# Substitutions in a minibinder directed at 50S ribosomal protein L11 methyltransferase

The target was the 50S ribosomal protein L11 methyltransferase of Enterobacteriaceae.

Target sequence: MIDFGCGSGILAIAALKLGAAKAIGVDIDPQAIQASRDNAERNGVSDRLELYLPKDQPDAMKADVVVANILAGPLRELAPLISVLPVEGGLLGLSGILASQAESVCDAYAELFTLDPVRRKRRVVPHYWP

Starting binder: DFEDFFNFFFSRFPDALDDDDDEFNDELAEMFLEVIEDFFDLAESAEDKDSEEARKARRRLLMRFIFKLAEFQNFIREKRRKQ

This is the structural model for those sequences.
């Protein structure tokens, strides 16, 4: 799992405790990275969590499940970077979007993914599976 | 480890409450119950047998749960930004 914009790490940590084998957290704020590390230690999952600033993240980072919980502006701006993080057939969840912003964010991702319309959820399945 | 996560998540809920804002507290409690419902659905699915279909279903339940947890966290963060 990749938690893009991980903050305190709660989403990545929850995934690890609930069945994910490994997680990667990325955040631009070094204080968020430190908070995530501290929380992972408190929850006993620090050995399965990798934390990066964006400048340090691996170039070929991929996961079955990707969550991006950041502001709509960065979601649109970073769409080329975020849209390649899920493996083929993987899931992408976009969160933190106001209802008024949802159309513009979905447009940025629309060519690569099928979006789920239910409950403001954004789940994407690539069309171009071989 | 579902019990450990439940204890972690439940222990943080009282800290998010604002004694002066009943409307916020009511909405927060409703969102908390929704997260708990998805947590129990996910825990129940973990008892299923290993099949490709069962693994896909658990992954979708995990995503649903993680999304609701993110919305819950965002609701708390929005409150803290400004009164």
């Amino acid at each position: 799992m990749i938690d893009f914009g991980c903050g305190s790490g709660i989403l990545a940590i929850a995934a690890l405790k609930l069945g994910a084998a490994k997680a990667i957290g990325v955040d631009i704020d070094p204080q968020a990275i430190q908070a995530s590390r501290d929380n992972a230690e408190r929850n006993g999952v620090s050995d399965r969590l990798e934390l990066y600033l964006p400048k340090d993240q691996p170039d070929a980072m991929k996961a079955d499940v990707v969550v991006a919980n950041i502001l709509a502006g960065p979601l649109r701006e970073l769409a080329p970077l975020i849209s390649v993080l899920p493996v083929e057939g993987g899931l992408l969840g976009l969160s933190g979007i106001l209802a008024s912003q949802a159309e513009s964010v979905c447009d940025a991702y629309a060519e690569l993914f099928t979006l789920d319309p239910v409950r403001r959820k954004r789940r994407v399945v690539p069309h171009y599976w071989p | 480890d579902f019990e450990d996560f439940f204890n972690f998540f439940f222990s943080r809920f009282p800290d998010a409450l604002d004694d002066d804002d009943d409307e916020f507290n009511d909405e927060l409690a409703e969102m908390f119950l929704e997260v708990i419902e998805d947590f129990f659905d996910l825990a129940e699915s973990a008892e299923d047998k290993d099949s490709e279909e069962a693994r896909k279903a658990r992954r979708r339940l995990l995503m649903r749960f993680i999304f609701k947890l993110a919305e819950f966290q965002n609701f708390i963060r929005e409150k803290r930004r400004k009164q």

All structures and binding effects described here were predicted computationally, and none was measured.

## 1. Mutant F8H/F39W

Relative to the starting design, F8H/F39W was predicted to bind less well. F8, in the binder's first helix, had rested against target I10 and N43, and F39, in the second, against target L18. The mutant could not be placed reliably on the target. A more polar ring at position 8 or a bulkier one at 39 may have disturbed the packing, but the two effects could not be separated.

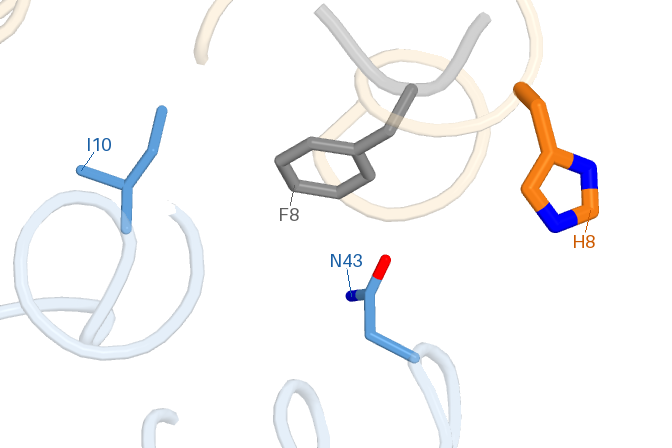
F8H near target I10 and N43, with the old side chain in gray, the new one in orange and target residues in blue. In every panel, a dashed line is a polar contact in that particular model; the text counts only contacts that most of the models share.

## 2. Mutant R77E

Once R77E was made, the modelled interaction stayed much as in the starting design. R77, in the third helix, had only grazed target G7, S8 and N69, and glutamate formed no lasting contact. The position was probably too peripheral for charge reversal to matter, and the starting design remained the current lead.

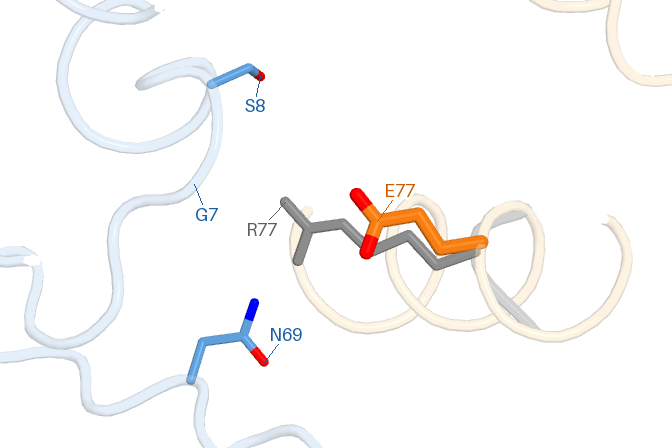
R77E beside target G7, S8 and N69.

## 3. Mutant I66L

I66L gave a binder expected to outperform the current lead. In the third helix, I66 had lain against target A14 and A15, whereas leucine reached L11 and A15 in a target helix and M1 and V67 in the strands. Leucine branches farther from the backbone and is more at ease in a helix, which may have improved the fit in this hydrophobic site. The substitution was carried forward.

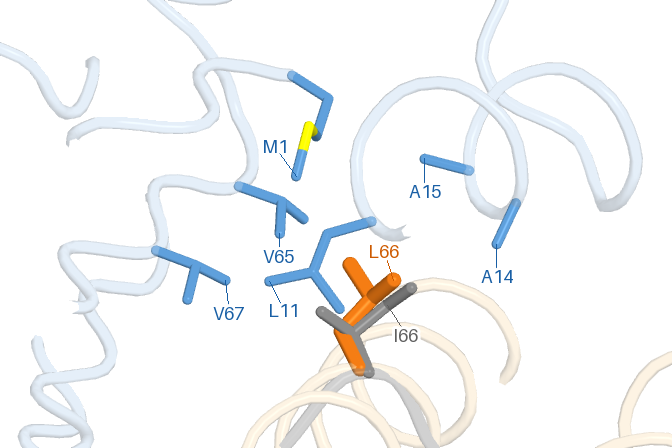
I66L among target M1, L11, A14, A15, V65 and V67.

## 4. Mutant N74Y

Compared with the current lead, N74Y was predicted to bind far more weakly. N74, in the third helix, had formed hydrogen bonds to target N69 and S95. Tyrosine kept no stable contact, and binder L66 also lost touch with target M1 and V67. A large ring presumably could not replace a compact amide at this polar site.

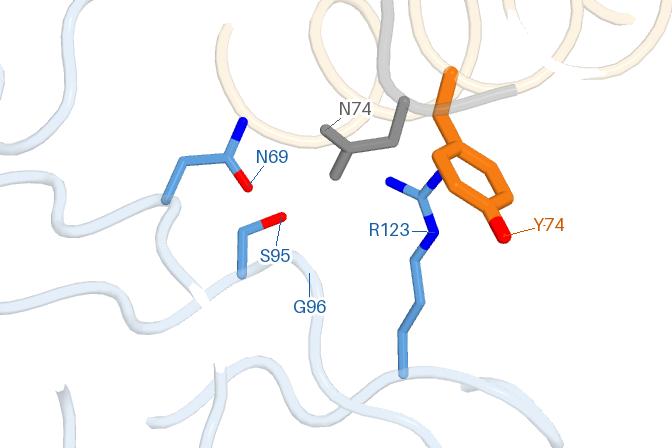
N74Y with target N69, S95, G96 and R123.

## 5. Mutant N74H/E78F

With N74H/E78F in place, the computed interaction was severely undermined, and no dependable binding arrangement emerged. E78 had made no persistent contact, while N74 had supplied the hydrogen bonds to target N69 and S95. Loss of the asparagine was the likelier cause, given the tyrosine result, although the added phenylalanine may have contributed.

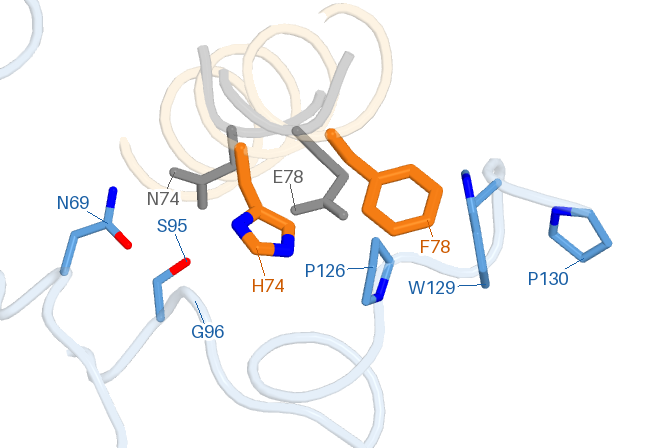
N74H/E78F near target N69, S95, G96, P126, W129 and P130.

## 6. Mutant F5M

F5M yielded a binder predicted to be on par with the current lead. In the first helix, F5 had touched target A14 and K17, and methionine retained only K17. Binder F9 picked up A14 while F8 gained target I13 and K17, so neighbouring rings may have compensated. The substitution was not retained.

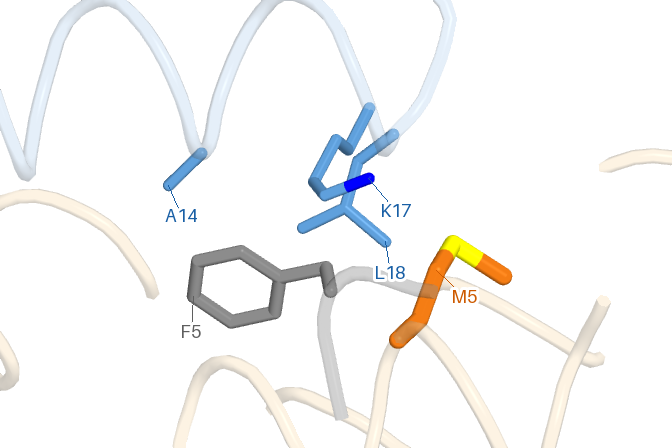
F5M facing target A14, K17 and L18.

## 7. Mutant R59K

R59K and the current lead were equivalent in predicted binding. R59, in the third helix, had formed a salt bridge with target D64 and leaned on V65 and L91. Lysine preserved the bridge but gave up the latter two contacts, suggesting that they added little. Arginine was kept.

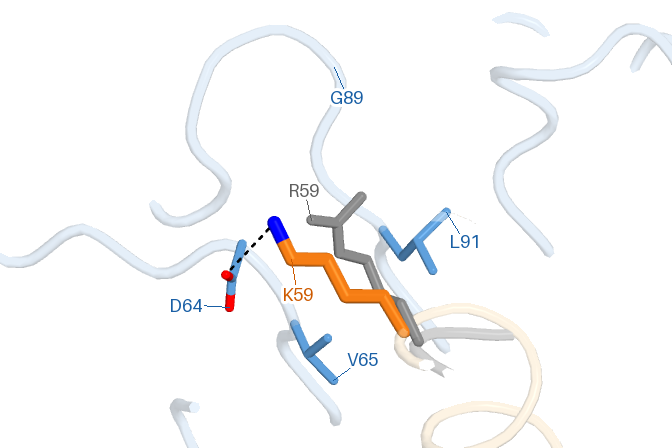
R59K with target D64, V65, G89 and L91.

## 8. Mutant R12M

After R12M was introduced, the modelled interaction strengthened. R12, in the first helix, had no consistent partner in the current lead, whereas methionine settled against target S8, I10 and N39. Binder F8 also gained target I10, I13 and A14, although a few contacts elsewhere lapsed. An uncharged, flexible side chain probably covered I10 better than arginine could. This mutant became the current lead.

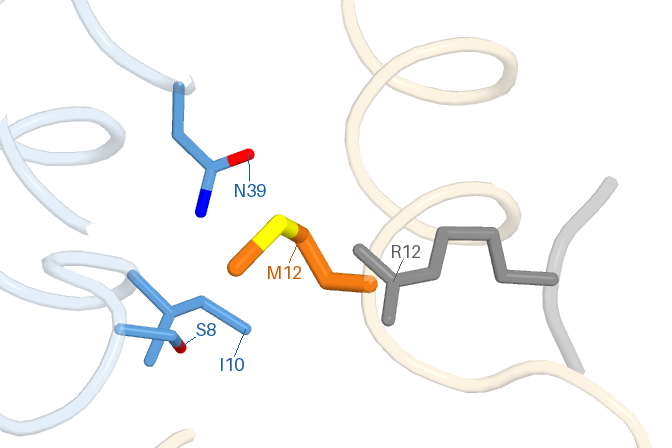
R12M with target S8, I10 and N39, the old binder superimposed on the new pose.

## 9. Mutant L66M/Q73E

L66M/Q73E produced a binder expected to be poorer than the current lead. Methionine kept all of leucine's partners and added target A14. Q73, also in the third helix, had merely brushed target S8, I10 and N69, and glutamate formed a hydrogen bond to S8. These local gains did not explain the decline, although binder F8, L42 and F65 each lost a hydrophobic contact. Neither substitution could be singled out, and both were dropped.

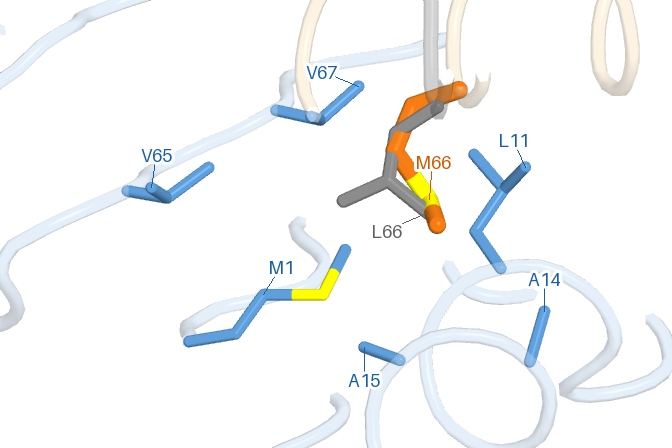
L66M among target M1, L11, A14, A15, V65 and V67.

## 10. Mutant F13L

Against the current lead, F13L was weaker in predicted binding. F13, in the loop after the first helix, had rested on target I10. Leucine did not hold this contact, and binder F8 lost target K17. The aromatic ring may have been needed to cover I10 properly or to steady the loop.

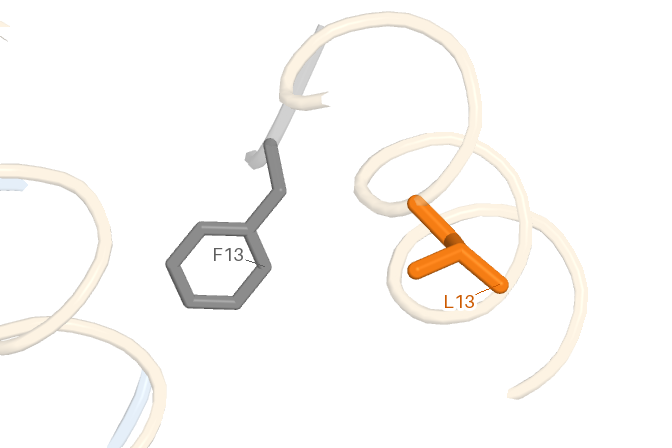
F13L, with the old binder superimposed on the new pose and no target residue near enough to show.

## 11. Mutant L66I

When L66I restored the original residue, the computed interaction weakened. Isoleucine touched the same target residues as leucine (M1, L11, A15 and V67), while binder F65 lost target A14. The identity of the partners at position 66 therefore could not account for the difference, which more plausibly reflected side-chain shape or helix preference. Leucine stayed in the current lead.

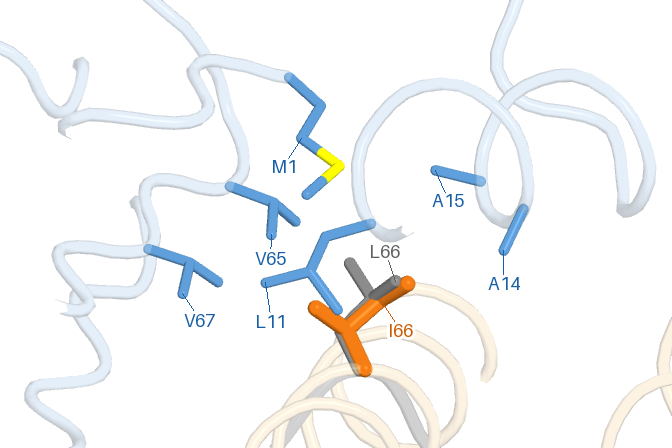
L66I surrounded by target M1, L11, A14, A15, V65 and V67.

## 12. Mutant F8T/F67Q

F8T/F67Q was predicted to make a poorer binder than the current lead. F8 had spanned target I10, I13, A14, K17 and N43, whereas threonine reached only N43, with which it formed a hydrogen bond. In the third helix, F67 had lain on target P126, H127 and Y128, and glutamine only skimmed G93, L94, S95 and Y128. Reduced hydrophobic burial was a plausible cause, but it could not be assigned to either site alone.

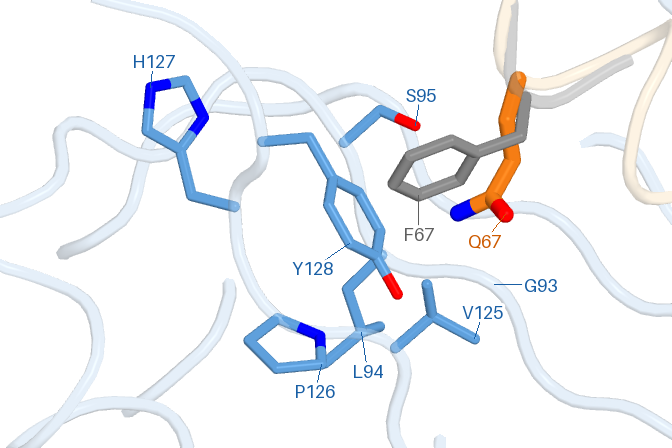
F67Q near target G93, L94, S95, V125, P126, H127 and Y128.

## 13. Mutant E30D

The predictions placed E30D about level with the current lead. Neither glutamate nor aspartate at this second-helix position engaged the target consistently. Shortening the acidic side chain apparently mattered little, and the substitution was not adopted.

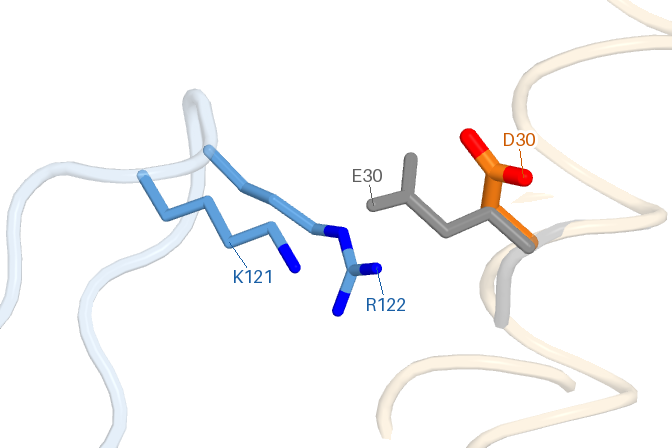
E30D near target K121 and R122.

## 14. Mutant E30Y

Once E30Y was made, the modelled interaction remained essentially that of the current lead. Tyrosine leaned on target K121, where glutamate had lacked a regular partner, and binder E71 gained target V124. These additions brought no evident benefit, again suggesting a tolerant position, and glutamate was retained.

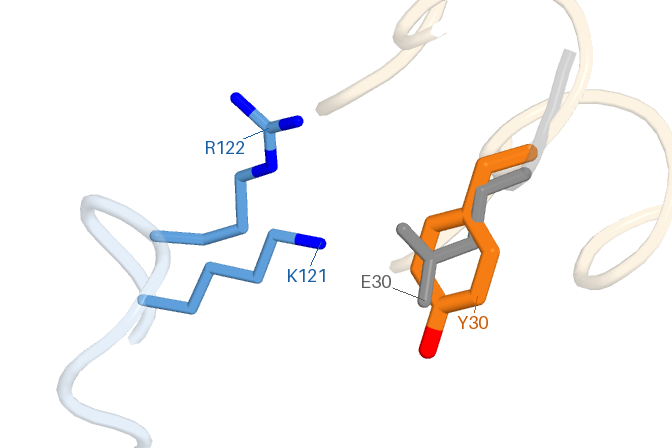
E30Y alongside target K121 and R122.

## 15. Mutant F13M

F13M gave a binder expected to fall short of the current lead. Methionine still touched target I10, as phenylalanine had, so no lost contact explained the result. Together with F13L, this suggested that the loop position benefited from a broad, rigid ring and that hydrophobicity alone was insufficient.

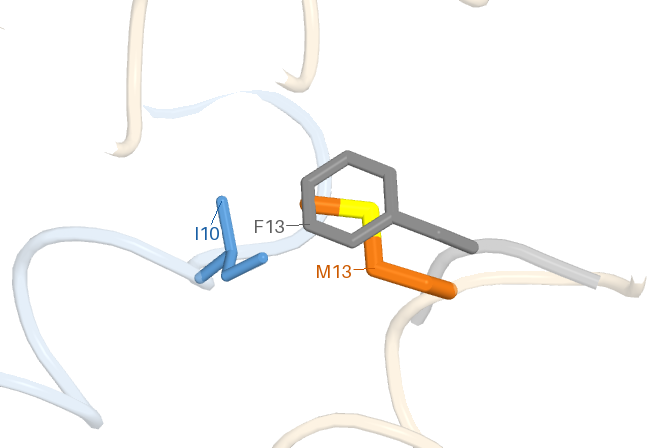
F13M next to target I10.

## 16. Mutant E34G/F67L

Relative to the current lead, E34G/F67L was predicted to bind better. Glycine removed the salt bridges from E34, in the second helix, to target R119 and K121. Leucine exchanged the contacts of F67 with target P126, H127 and Y128 for one with G93 in a strand, and binder A70 gained target N69. The smaller side chains may have let the third helix seat more closely, but the contacts offered no clear explanation and neither substitution was tested alone. Both were carried forward.

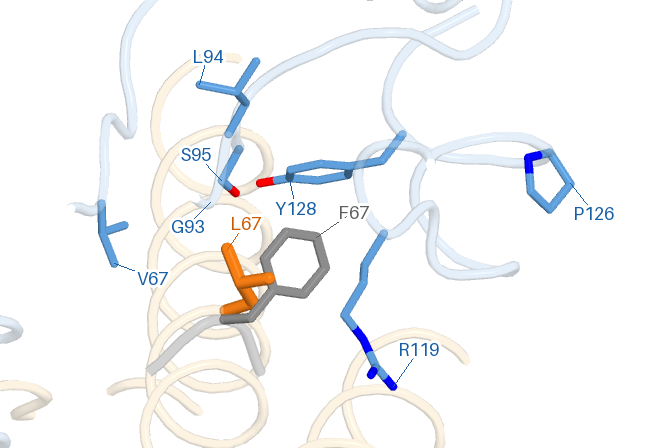
F67L with target V67, G93, L94, S95, R119, P126 and Y128.

## The resulting design and the preferences of the target

The best design combined R12M, E34G, I66L and F67L. It was predicted to bind far better than the starting design, with a confidently modelled interface.

Final binder: DFEDFFNFFFSMFPDALDDDDDEFNDELAEMFLGVIEDFFDLAESAEDKDSEEARKARRRLLMRFLLKLAEFQNFIREKRRKQ

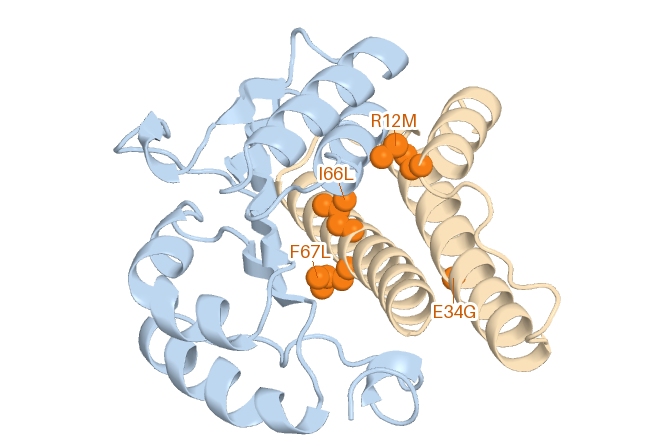
The final complex, with the target in pale blue, the binder in pale orange and side chains that differ from the start as orange spheres.

The predictions favored hydrophobic coverage of the target helix running from I10 to L18. Around target I10, this meant methionine at binder position 12 and phenylalanine at 13 and probably at 8, although F8 was replaced only in double mutants. Binder F39, L42 and F65 covered target L18, while M63 and L66 extended the packing onto the strands, with leucine preferred to isoleucine at 66. Leucine at 67 was favored in combination with glycine at 34.

Among polar contacts, the strongest case was for asparagine at binder position 74, hydrogen-bonded to target N69. Salt bridges from binder D4 to target K17 and from E27 and E30 to target R123 also appeared in the final model, but position 30, like 5, 59 and 77, had tolerated the substitutions tried. The predictions argued against a bulky ring at 74, aliphatic replacements at 13 and isoleucine at 66, and, less certainly, against polar residues at 8.